Interviewer: The target is a DUF2293 domain-containing protein from Hyphomicrobiales, and the site is a largely helical surface mixing hydrophobic and charged residues.

Target sequence: MAKLPLAAIEQHIRHHHPGCPDFAVVFFAKEIASRDWKHARVGKAVGITMQTFLRHEMTDYDTLLLHGIDRVEAMRRVQPRVNAMLKSWRRKPRSATRKKSREANNV

Starting nanobody: QVQLQESGGGLVQAGGSLRLSCTTSGFTFNLGSTSWFRQAPGEEREFVGAIKRIGGSTDYADSVKGRFTISRDNAKNTFYLQMNSLKTEDTAVYYCAKIDGSSTSSTLEENLYWGQGTQVTVSS

This is the structural model for those sequences.
Amino acid sequence: MAKLPLAAIEQHIRHHHPGCPDFAVVFFAKEIASRDWKHARVGKAVGITMQTFLRHEMTDYDTLLLHGIDRVEAMRRVQPRVNAMLKSWRRKPRSATRKKSREANNV
Amino acid sequence: QVQLQESGGGLVQAGGSLRLSCTTSGFTFNLGSTSWFRQAPGEEREFVGAIKRIGGSTDYADSVKGRFTISRDNAKNTFYLQMNSLKTEDTAVYYCAKIDGSSTSSTLEENLYWGQGTQVTVSS
């Protein structure tokens, strides 16, 4: 299967990454749909694309590579930031009611 | 199949301006920063500046800040280095470079690609 359907990609992202902002869902879906994926299901394509985009755009990974840091070490340095961002997308956007309940329990 | 081609180099008087272009093709993900480096004879290659793909944030070497500007035209797959207030010490071969990945399977490989370079000569 060379290309993945845009709608299937969007549905997968919204289902498995409910905390991902709508604009990012649209961005990732377009990026994934525009590429030929060899032997990859939608879930794998989403995971690879999210990891890769965050690493290049939201960290100093490229700067490390350009200054001669090897790829494995550069990835190790930036992965905690990438993981934190991905983790924040696995939960639905927080409703105010749930957070207030948790704070009250701490009293 | 991935190609970067610089153009726009030449001879220019000190204080003048010149715009370099880097045309790109064959990238799979088109991810990562596009960068400019330069190398003067007998010297090590020197970072000039970079621009990120999304948001367009830029970073520049101190020696060129305020004089050089990187921009892009995504429709033409082209990146630019606008060089103003040129000095004789800006004389060098200028290279564009880009990091990109390829998806040959369910794994991503990332590579650094370089152009062939374009000569800039600044006369006093």
């Amino acid at each position: 299967m060379a290309k993945l359907p845009l709608a299937a990609i969007e549905q997968h992202i919204r289902h498995h990454h409910p905390g991902c902002p709508d604009f990012a869902v649209v961005f990732f879906a377009k990026e994934i749909a525009s590429r030929d994926w060899k032997h990859a299901r939608v879930g794998k394509a989403v995971g690879i694309t999210m990891q890769t985009f965050l690493r290049h755009e939201m960290t100093d990974y490229d700067t490390l590579l350009l200054h001669g840091i090897d790829r494995v070490e550069a990835m190790r340095r930036v992965q905690p930031r990438v993981n934190a961002m991905l983790k924040s997308w696995r939960r639905k956007p927080r409703s105010a009611t749930r957070k207030k309940s948790r704070e009250a329990n701490n009293v | 199949q991935v190609q970067l081609q610089e153009s726009g180099g030449g001879l220019v008087q000190a204080g003048g301006s010149l715009r370099l272009s880097c045309t790109t093709s064959g990238f799979t993900f088109n991810l990562g920063s596009t960068s400019w480096f330069r190398q003067a004879p007998g010297e090590e290659r020197e970072f000039v500046g970079a621009i990120k793909r999304i948001g367009g944030s830029t970073d520049y070497a101190d020696s060129v800040k305020g004089r050089f500007t990187i921009s892009r035209d995504n429709a033409k797959n082209t990146f630019y280095l606008q060089m103003n207030s040129l000095k004789t010490e800006d004389t060098a071969v200028y290279y564009c470079a880009k990091i990109d990945g390829s998806s040959t399977s369910s794994t991503l490989e990332e590579n650094l690609y370089w152009g062939q370079g374009t000569q800039v000569t600044v006369s006093s």

How are its variants compared?

Designer: Structures and binding outcomes alike come from computed models of the complex, with nothing measured. Each step mutates the parent, meaning the best binder so far. Numbering runs sequentially along each chain, without an antibody scheme.

Interviewer: What does p.Phe29Asn/p.Ser33His do in CDR1?

Designer: Binder Phe29 rests against target Arg35, and Ser33 hydrogen-bonds to target Asp62. The variant is predicted to bind worse, so the parent stays. It has no reliable modelled pose, leaving the cause unclear.

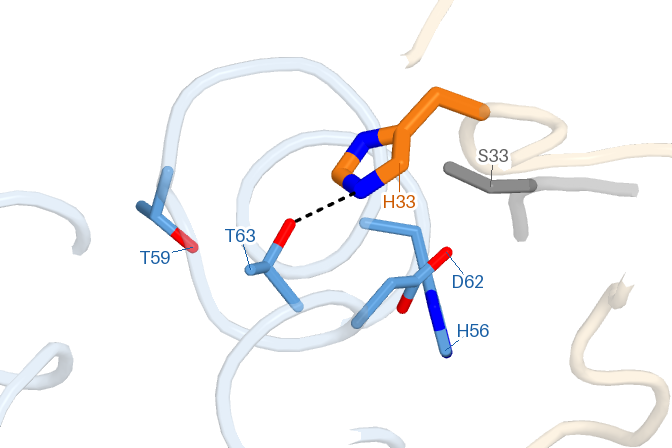
p.Ser33His near target Asp62 and Thr63, with the old side chain gray, the new orange and target residues blue. In every panel, a dashed line is a polar contact in that particular model; the discussion ignores those that don't recur across predictions.

Interviewer: And p.Phe29Leu/p.Ser33Arg?

Designer: The same contacts with target Arg35 and Asp62 are involved. This pair is predicted to bind far more weakly and is dropped. Its placement is also uncertain; losing the ring or enlarging the serine could be responsible.

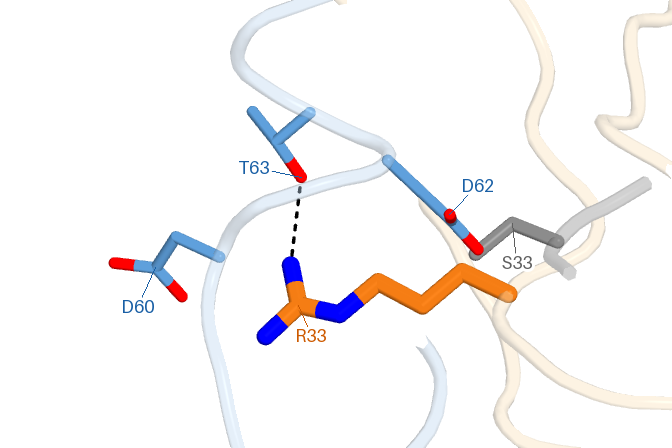
p.Ser33Arg beside target Asp60, Asp62 and Thr63.

Interviewer: What about p.Leu31Val/p.Gly101Pro?

Designer: Leu31 in CDR1 grazes target Thr52 and His56, while Gly101 in CDR3 has no steady partner. The pair is predicted to improve binding and becomes the parent. Val31 fits against target Phe53, His56 and Glu57, and Pro101 meets His56. The pose shifts: binder Phe29 gains target Glu31 and Thr49, while binder Glu110 loses its salt bridge to target Arg55. Shorter valine and rigid proline may let the loops sit closer.

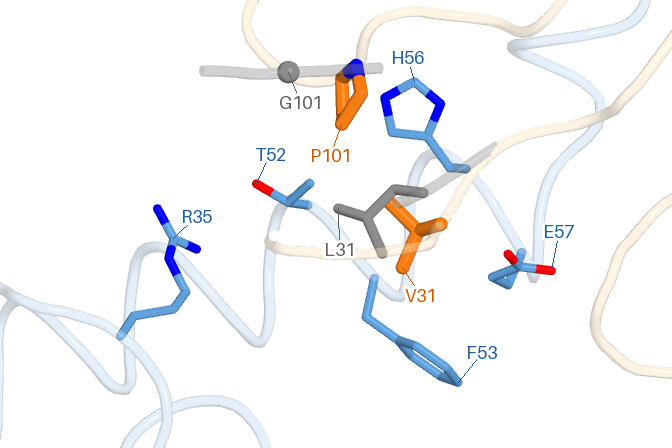
p.Leu31Val/p.Gly101Pro with target Phe53, His56 and Glu57.

Interviewer: How does p.Phe29Gln/p.Gly32Ser compare?

Designer: Phe29 now touches target Glu31, Arg35, Thr49 and Thr52, and the Gly32 backbone hydrogen-bonds to target Glu57. Predicted binding is about the same, so the parent stays. Gln29 keeps only Arg35, while Ser32 touches target His56. Either the ring is dispensable here or serine compensates.

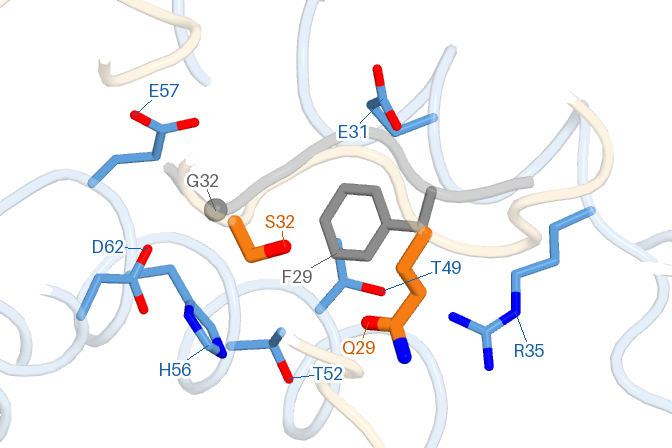
p.Phe29Gln/p.Gly32Ser near target Arg35, His56 and Glu57.

Interviewer: What happens in CDR2 with p.Ala50Trp/p.Ile54Phe?

Designer: Ala50 hardly reaches target Leu66; Ile54 lies against target Phe53 and Glu57, with a backbone hydrogen bond to the latter. This step is expected to enhance affinity, and both mutations carry forward. Trp50 hydrogen-bonds to target Thr63, and Phe54 adds target Phe23 and Phe27, though binder Ser33 loses a bond to target Asp62. The indole's hydrogen bond and the broader aromatic packing could both contribute.

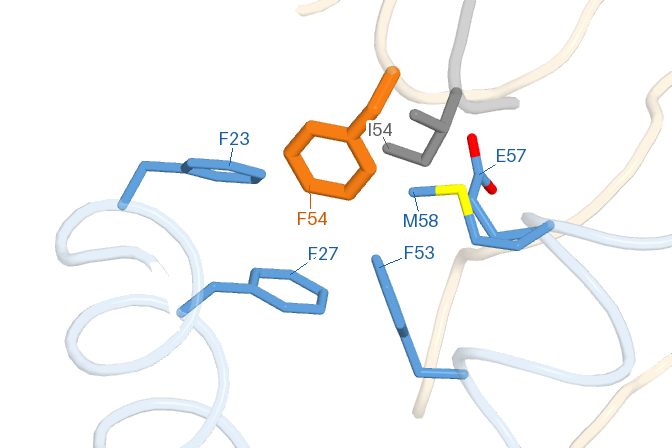
p.Ile54Phe among target Phe23, Phe27 and Phe53.

Interviewer: And p.Ser106Gly/p.Leu108Met in CDR3?

Designer: Ser106 and Leu108 only brush target Arg71 and Leu65, respectively. Expected affinity is essentially unchanged, and neither mutation is kept. The Gly106 backbone bonds to Arg71 and Met108 leans on Leu65, but these contacts may be too peripheral to matter.

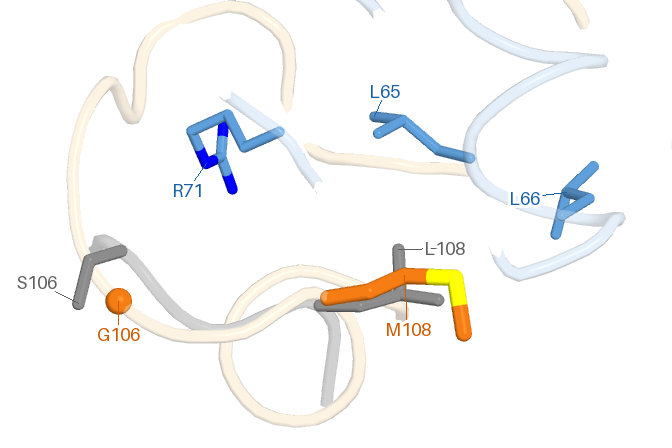
p.Ser106Gly/p.Leu108Met beside target Leu65 and Arg71.

Interviewer: What follows from p.Phe54Glu/p.Ile99Gln?

Designer: Phe54 sits among the target's phenylalanines beside Glu57, and Ile99 in CDR3 contacts target Asp62, Leu65 and Leu66. The pair is predicted to impair binding severely and is discarded. No dependable pose emerges. Polar replacements probably suit these hydrophobic patches poorly, and Glu54 might repel target Glu57.

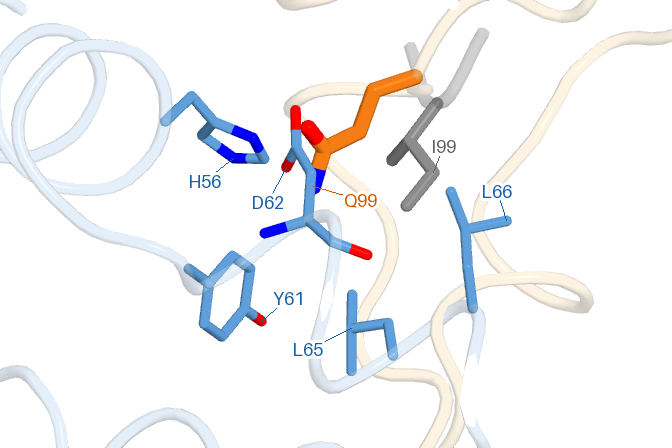
p.Ile99Gln, laid onto the parent's pose, near target Asp62, Leu65 and Leu66.

Interviewer: How about p.Phe54Ile/p.Ser106Gly?

Designer: Phe54 occupies that aromatic patch, while Ser106 skims target Arg71. The variant is predicted to bind far worse, so the parent stands. Its pose is unresolved. Since Gly106 is tolerated alongside Met108, suspicion falls on losing the ring, yet earlier parents carry Ile54, so any penalty would depend on context.

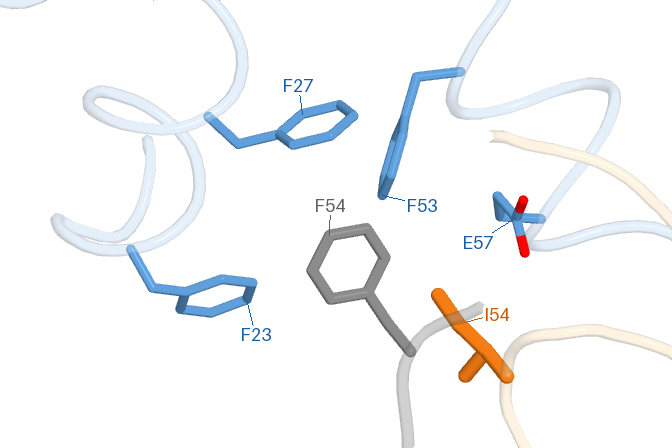
p.Phe54Ile with target Phe23, Phe27 and Phe53.

Interviewer: What does p.Lys52His/p.Pro101Leu do?

Designer: Lys52 in CDR2 hydrogen-bonds to the backbones of target His56 and Thr59, and Pro101 rests on His56. These mutations are expected to reduce affinity sharply and are not kept. There is no trustworthy pose, but histidine may lack lysine's reach to those carbonyls, and leucine may loosen the loop.

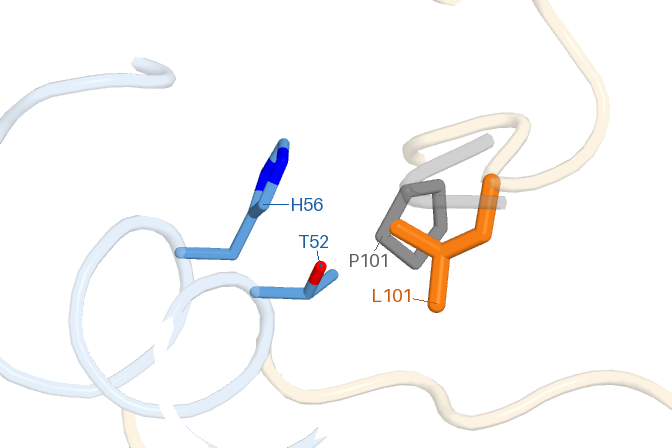
p.Pro101Leu, laid onto the parent's pose, beside target Thr52 and His56.

Interviewer: And p.Ser106Arg/p.Thr107Ile?

Designer: Ser106 has its glancing contact with target Arg71, and Thr107 has no consistent partner. The variant is predicted to bind about as well, leaving the parent in place. Arg106 still only grazes Arg71 and Ile107 gains nothing, suggesting that both face mostly solvent.

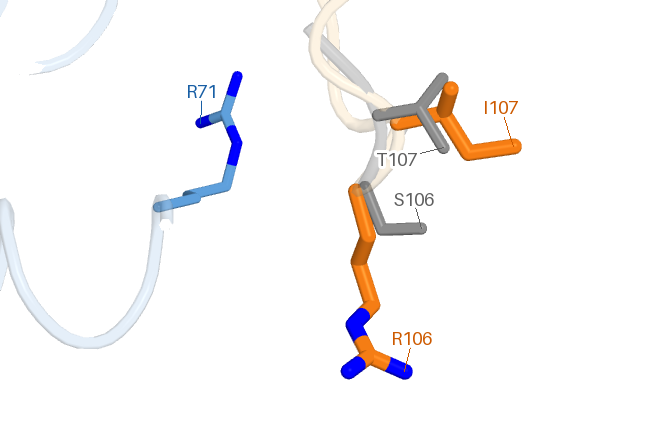
p.Ser106Arg/p.Thr107Ile near target Arg71.

Interviewer: What about p.Thr107Gln/p.Asn111Trp?

Designer: Neither original CDR3 residue steadily touches the target. Predicted binding stays level, and the parent remains. Gln107 stays unengaged, while Trp111 reaches target Leu65 and Arg71. Binder Ile99 loses target Leu66, so one contact may simply be traded for another.

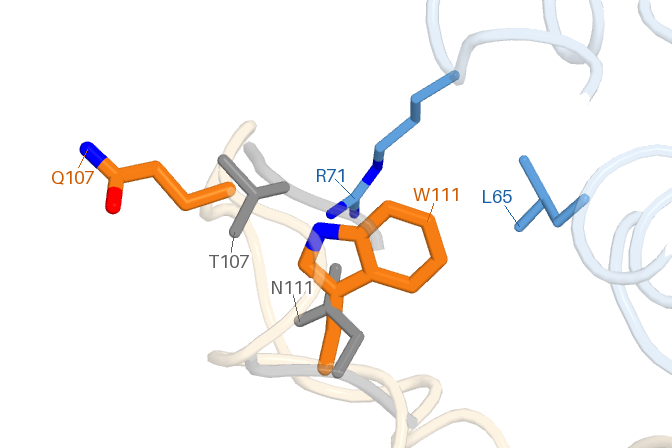
p.Thr107Gln/p.Asn111Trp with target Leu65 and Arg71.

Interviewer: How does p.Ser33Arg/p.Leu112Phe fare?

Designer: Ser33 sits against target Asp62, bonding through its backbone, and Leu112 in CDR3 touches target Leu66. The step is predicted to weaken binding and is set aside. Arg33 adds a salt bridge to target Asp60 and hydrogen bonds to Thr63 and the Thr59 backbone; Phe112 adds target Leu65. However, binder Lys52 switches from the backbones of target His56 and Thr59 to that of Glu57. Displacing it may outweigh the gains.

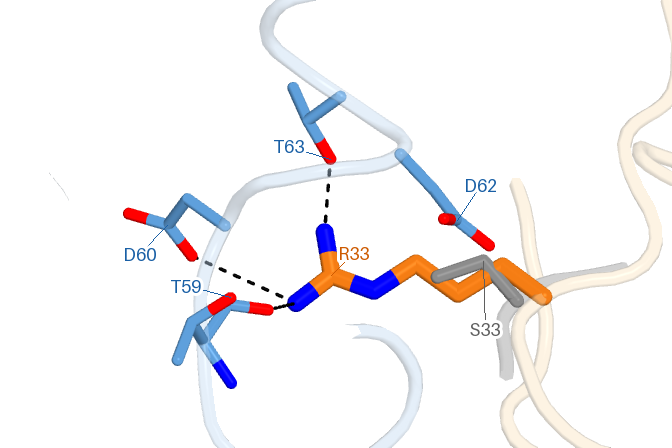
p.Ser33Arg among target Thr59, Asp60, Asp62 and Thr63.

Interviewer: What happens with p.Trp50Phe/p.Ser105Ala?

Designer: Trp50 hydrogen-bonds to target Thr63, while Ser105 in CDR3 scarcely meets target Arg71. The variant is predicted to bind much more weakly and is dropped. Phe50 touches target Thr63 and Leu66 but cannot donate that bond, and binder Val31 loses target Phe27 and Phe53. Ala105 remains marginal, making the missing indole the likelier cause, though it is not isolated.

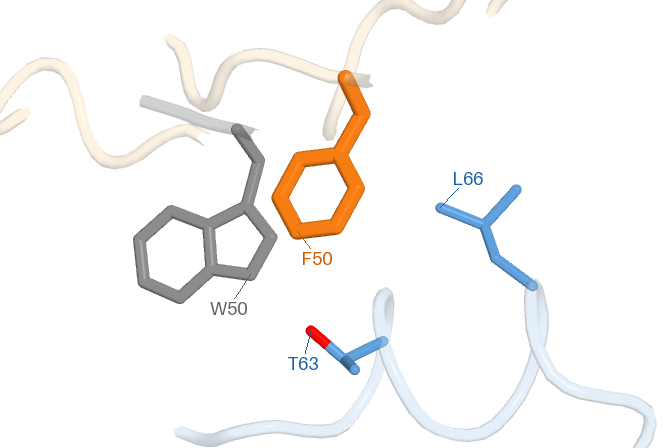
p.Trp50Phe beside target Thr63 and Leu66.

Interviewer: And p.Ser33Arg/p.Leu112Trp?

Designer: Ser33 again starts on target Asp62, and Leu112 on target Leu66. This pair is expected to reduce affinity, so the parent holds. Trp112 keeps Leu66, Arg33 bonds to the target's Thr59 backbone, and binder Lys52 makes the same switch. The repetition suggests that arginine competes with lysine for that backbone.

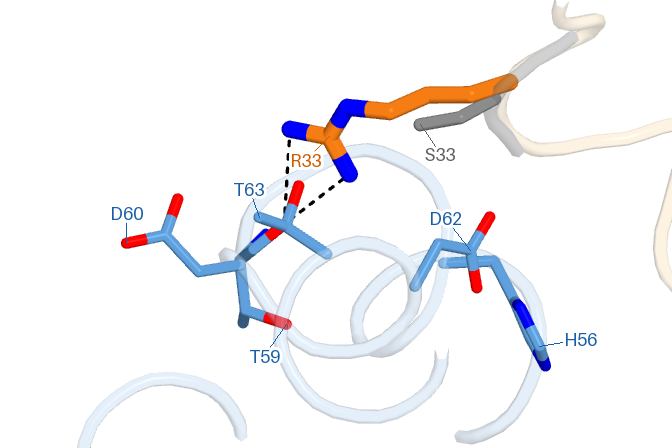
p.Ser33Arg near target His56, Thr59 and Asp62.

Interviewer: What does p.Phe29Trp/p.Phe54Tyr do?

Designer: In this parent, Phe29 contacts target Phe27, Glu31, Thr49, Thr52 and Phe53, and Phe54 covers the aromatic patch. The pair is predicted to weaken binding greatly and is discarded. Trp29 gains a hydrogen bond to target Glu31 but loses Phe27, as does binder Val31, and Tyr54 loses target Phe23. Larger, more polar rings may fit this patch less well.

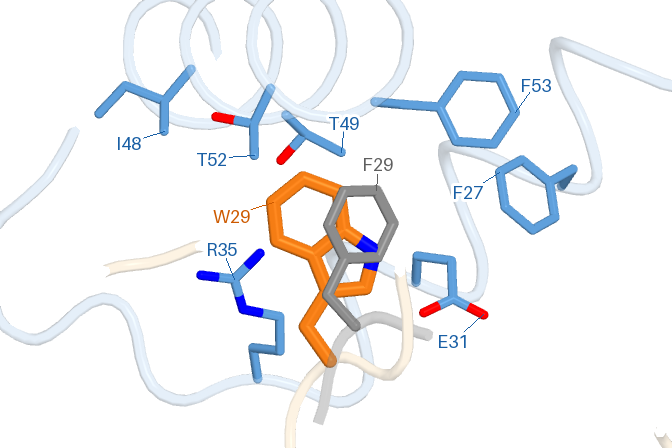
p.Phe29Trp with target Phe27, Glu31, Arg35 and Phe53.

Interviewer: How about p.Phe54Ile/p.Gly55Thr?

Designer: Phe54 touches target Phe23, Phe27, Phe53 and Glu57, while its neighbor Gly55 has no stable contact. The variant is predicted to bind more tightly and becomes the parent. Ile54 gives up only Phe23. Thr55 hydrogen-bonds to target Glu57 through both backbone and side chain, and rests against target Met58. Given the poor prediction for Ile54 with Gly106, threonine plausibly supplies the gain, although it is never changed alone.

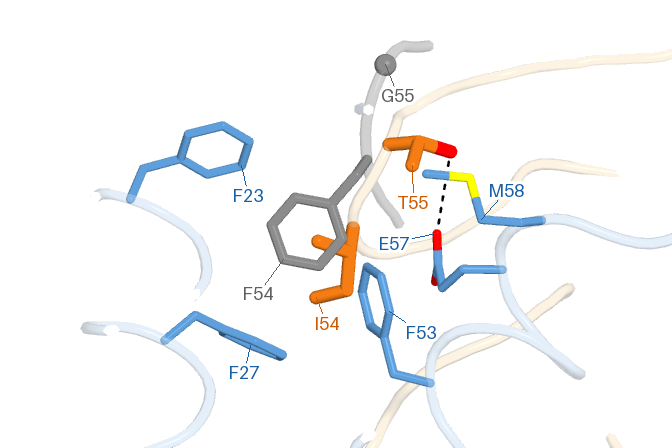
p.Phe54Ile/p.Gly55Thr near target Phe27, Phe53, Glu57 and Met58.

Interviewer: And p.Gly32Pro/p.Ile54Leu?

Designer: Both original residues bond through their backbones to target Glu57, and Ile54 also touches target Phe27 and Phe53. The step is predicted to impair binding and is not kept. Pro32 meets target Thr52, Phe53 and His56, and Leu54 adds target Phe23, Ala24 and Phe28. But proline lacks a backbone NH, and position 32 loses its bond. The pose shifts, and binder Phe29 leaves target Phe27, Glu31 and Thr49. Those losses may outweigh the added packing.

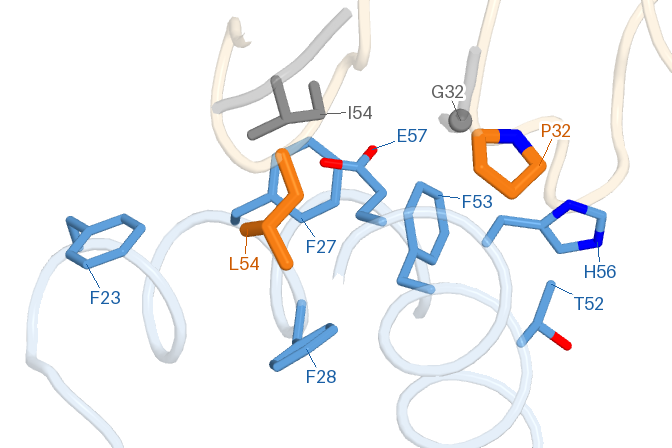
p.Gly32Pro/p.Ile54Leu among target Phe27, Phe53, His56 and Glu57.

Interviewer: Which design ranks best overall?

Designer: The one carrying p.Leu31Val/p.Ala50Trp/p.Gly55Thr/p.Gly101Pro, with position 54 back at isoleucine. It is predicted to bind far better than the start, with a confidently modelled interface.

Final sequence: QVQLQESGGGLVQAGGSLRLSCTTSGFTFNVGSTSWFRQAPGEEREFVGWIKRITGSTDYADSVKGRFTISRDNAKNTFYLQMNSLKTEDTAVYYCAKIDPSSTSSTLEENLYWGQGTQVTVSS

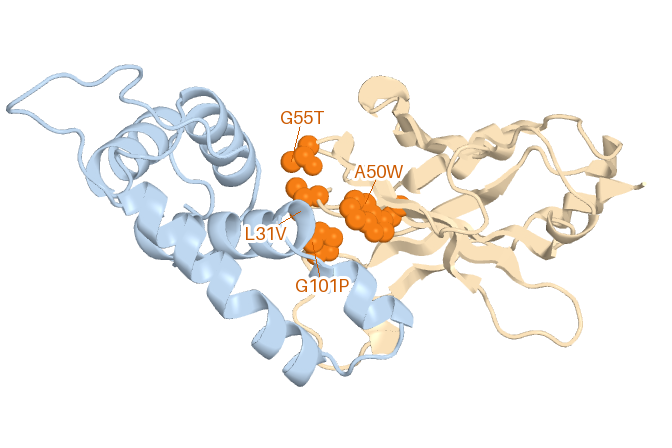
The final complex, with the target pale blue, the binder pale orange and side chains differing from the start as orange spheres.

Interviewer: What does this target want from a binder?

Designer: The predictions favor hydrophobic cover for target Phe27 and Phe53, supplied by binder Phe29, Val31 and Ile54. Position 54 depends on context: phenylalanine suits the design with Trp50 and Gly55, while isoleucine does well beside Thr55. Binder Pro101 rests on target His56, and binder Phe37, Ile99, Leu108 and Leu112 cover target Leu65 and Leu66.

They also favor well-placed hydrogen-bond donors. Target Glu57 engages the binder's Thr55 hydroxyl and its backbone at positions 32 and 53 to 55. Binder Lys52 reaches the target backbone, Trp50 bonds to target Thr63, and small Ser33 fits against target Asp62.

Because mutations come in pairs, individual blame is tentative. Still, the predictions disfavor bulky residues at binder position 33, proline at 32, replacing Trp50 or Lys52, and polar side chains at 54 or 99. Changes at 106 to 108 and 111 make little predicted difference, and extra contacts seem a poor trade when they displace established hydrogen bonds.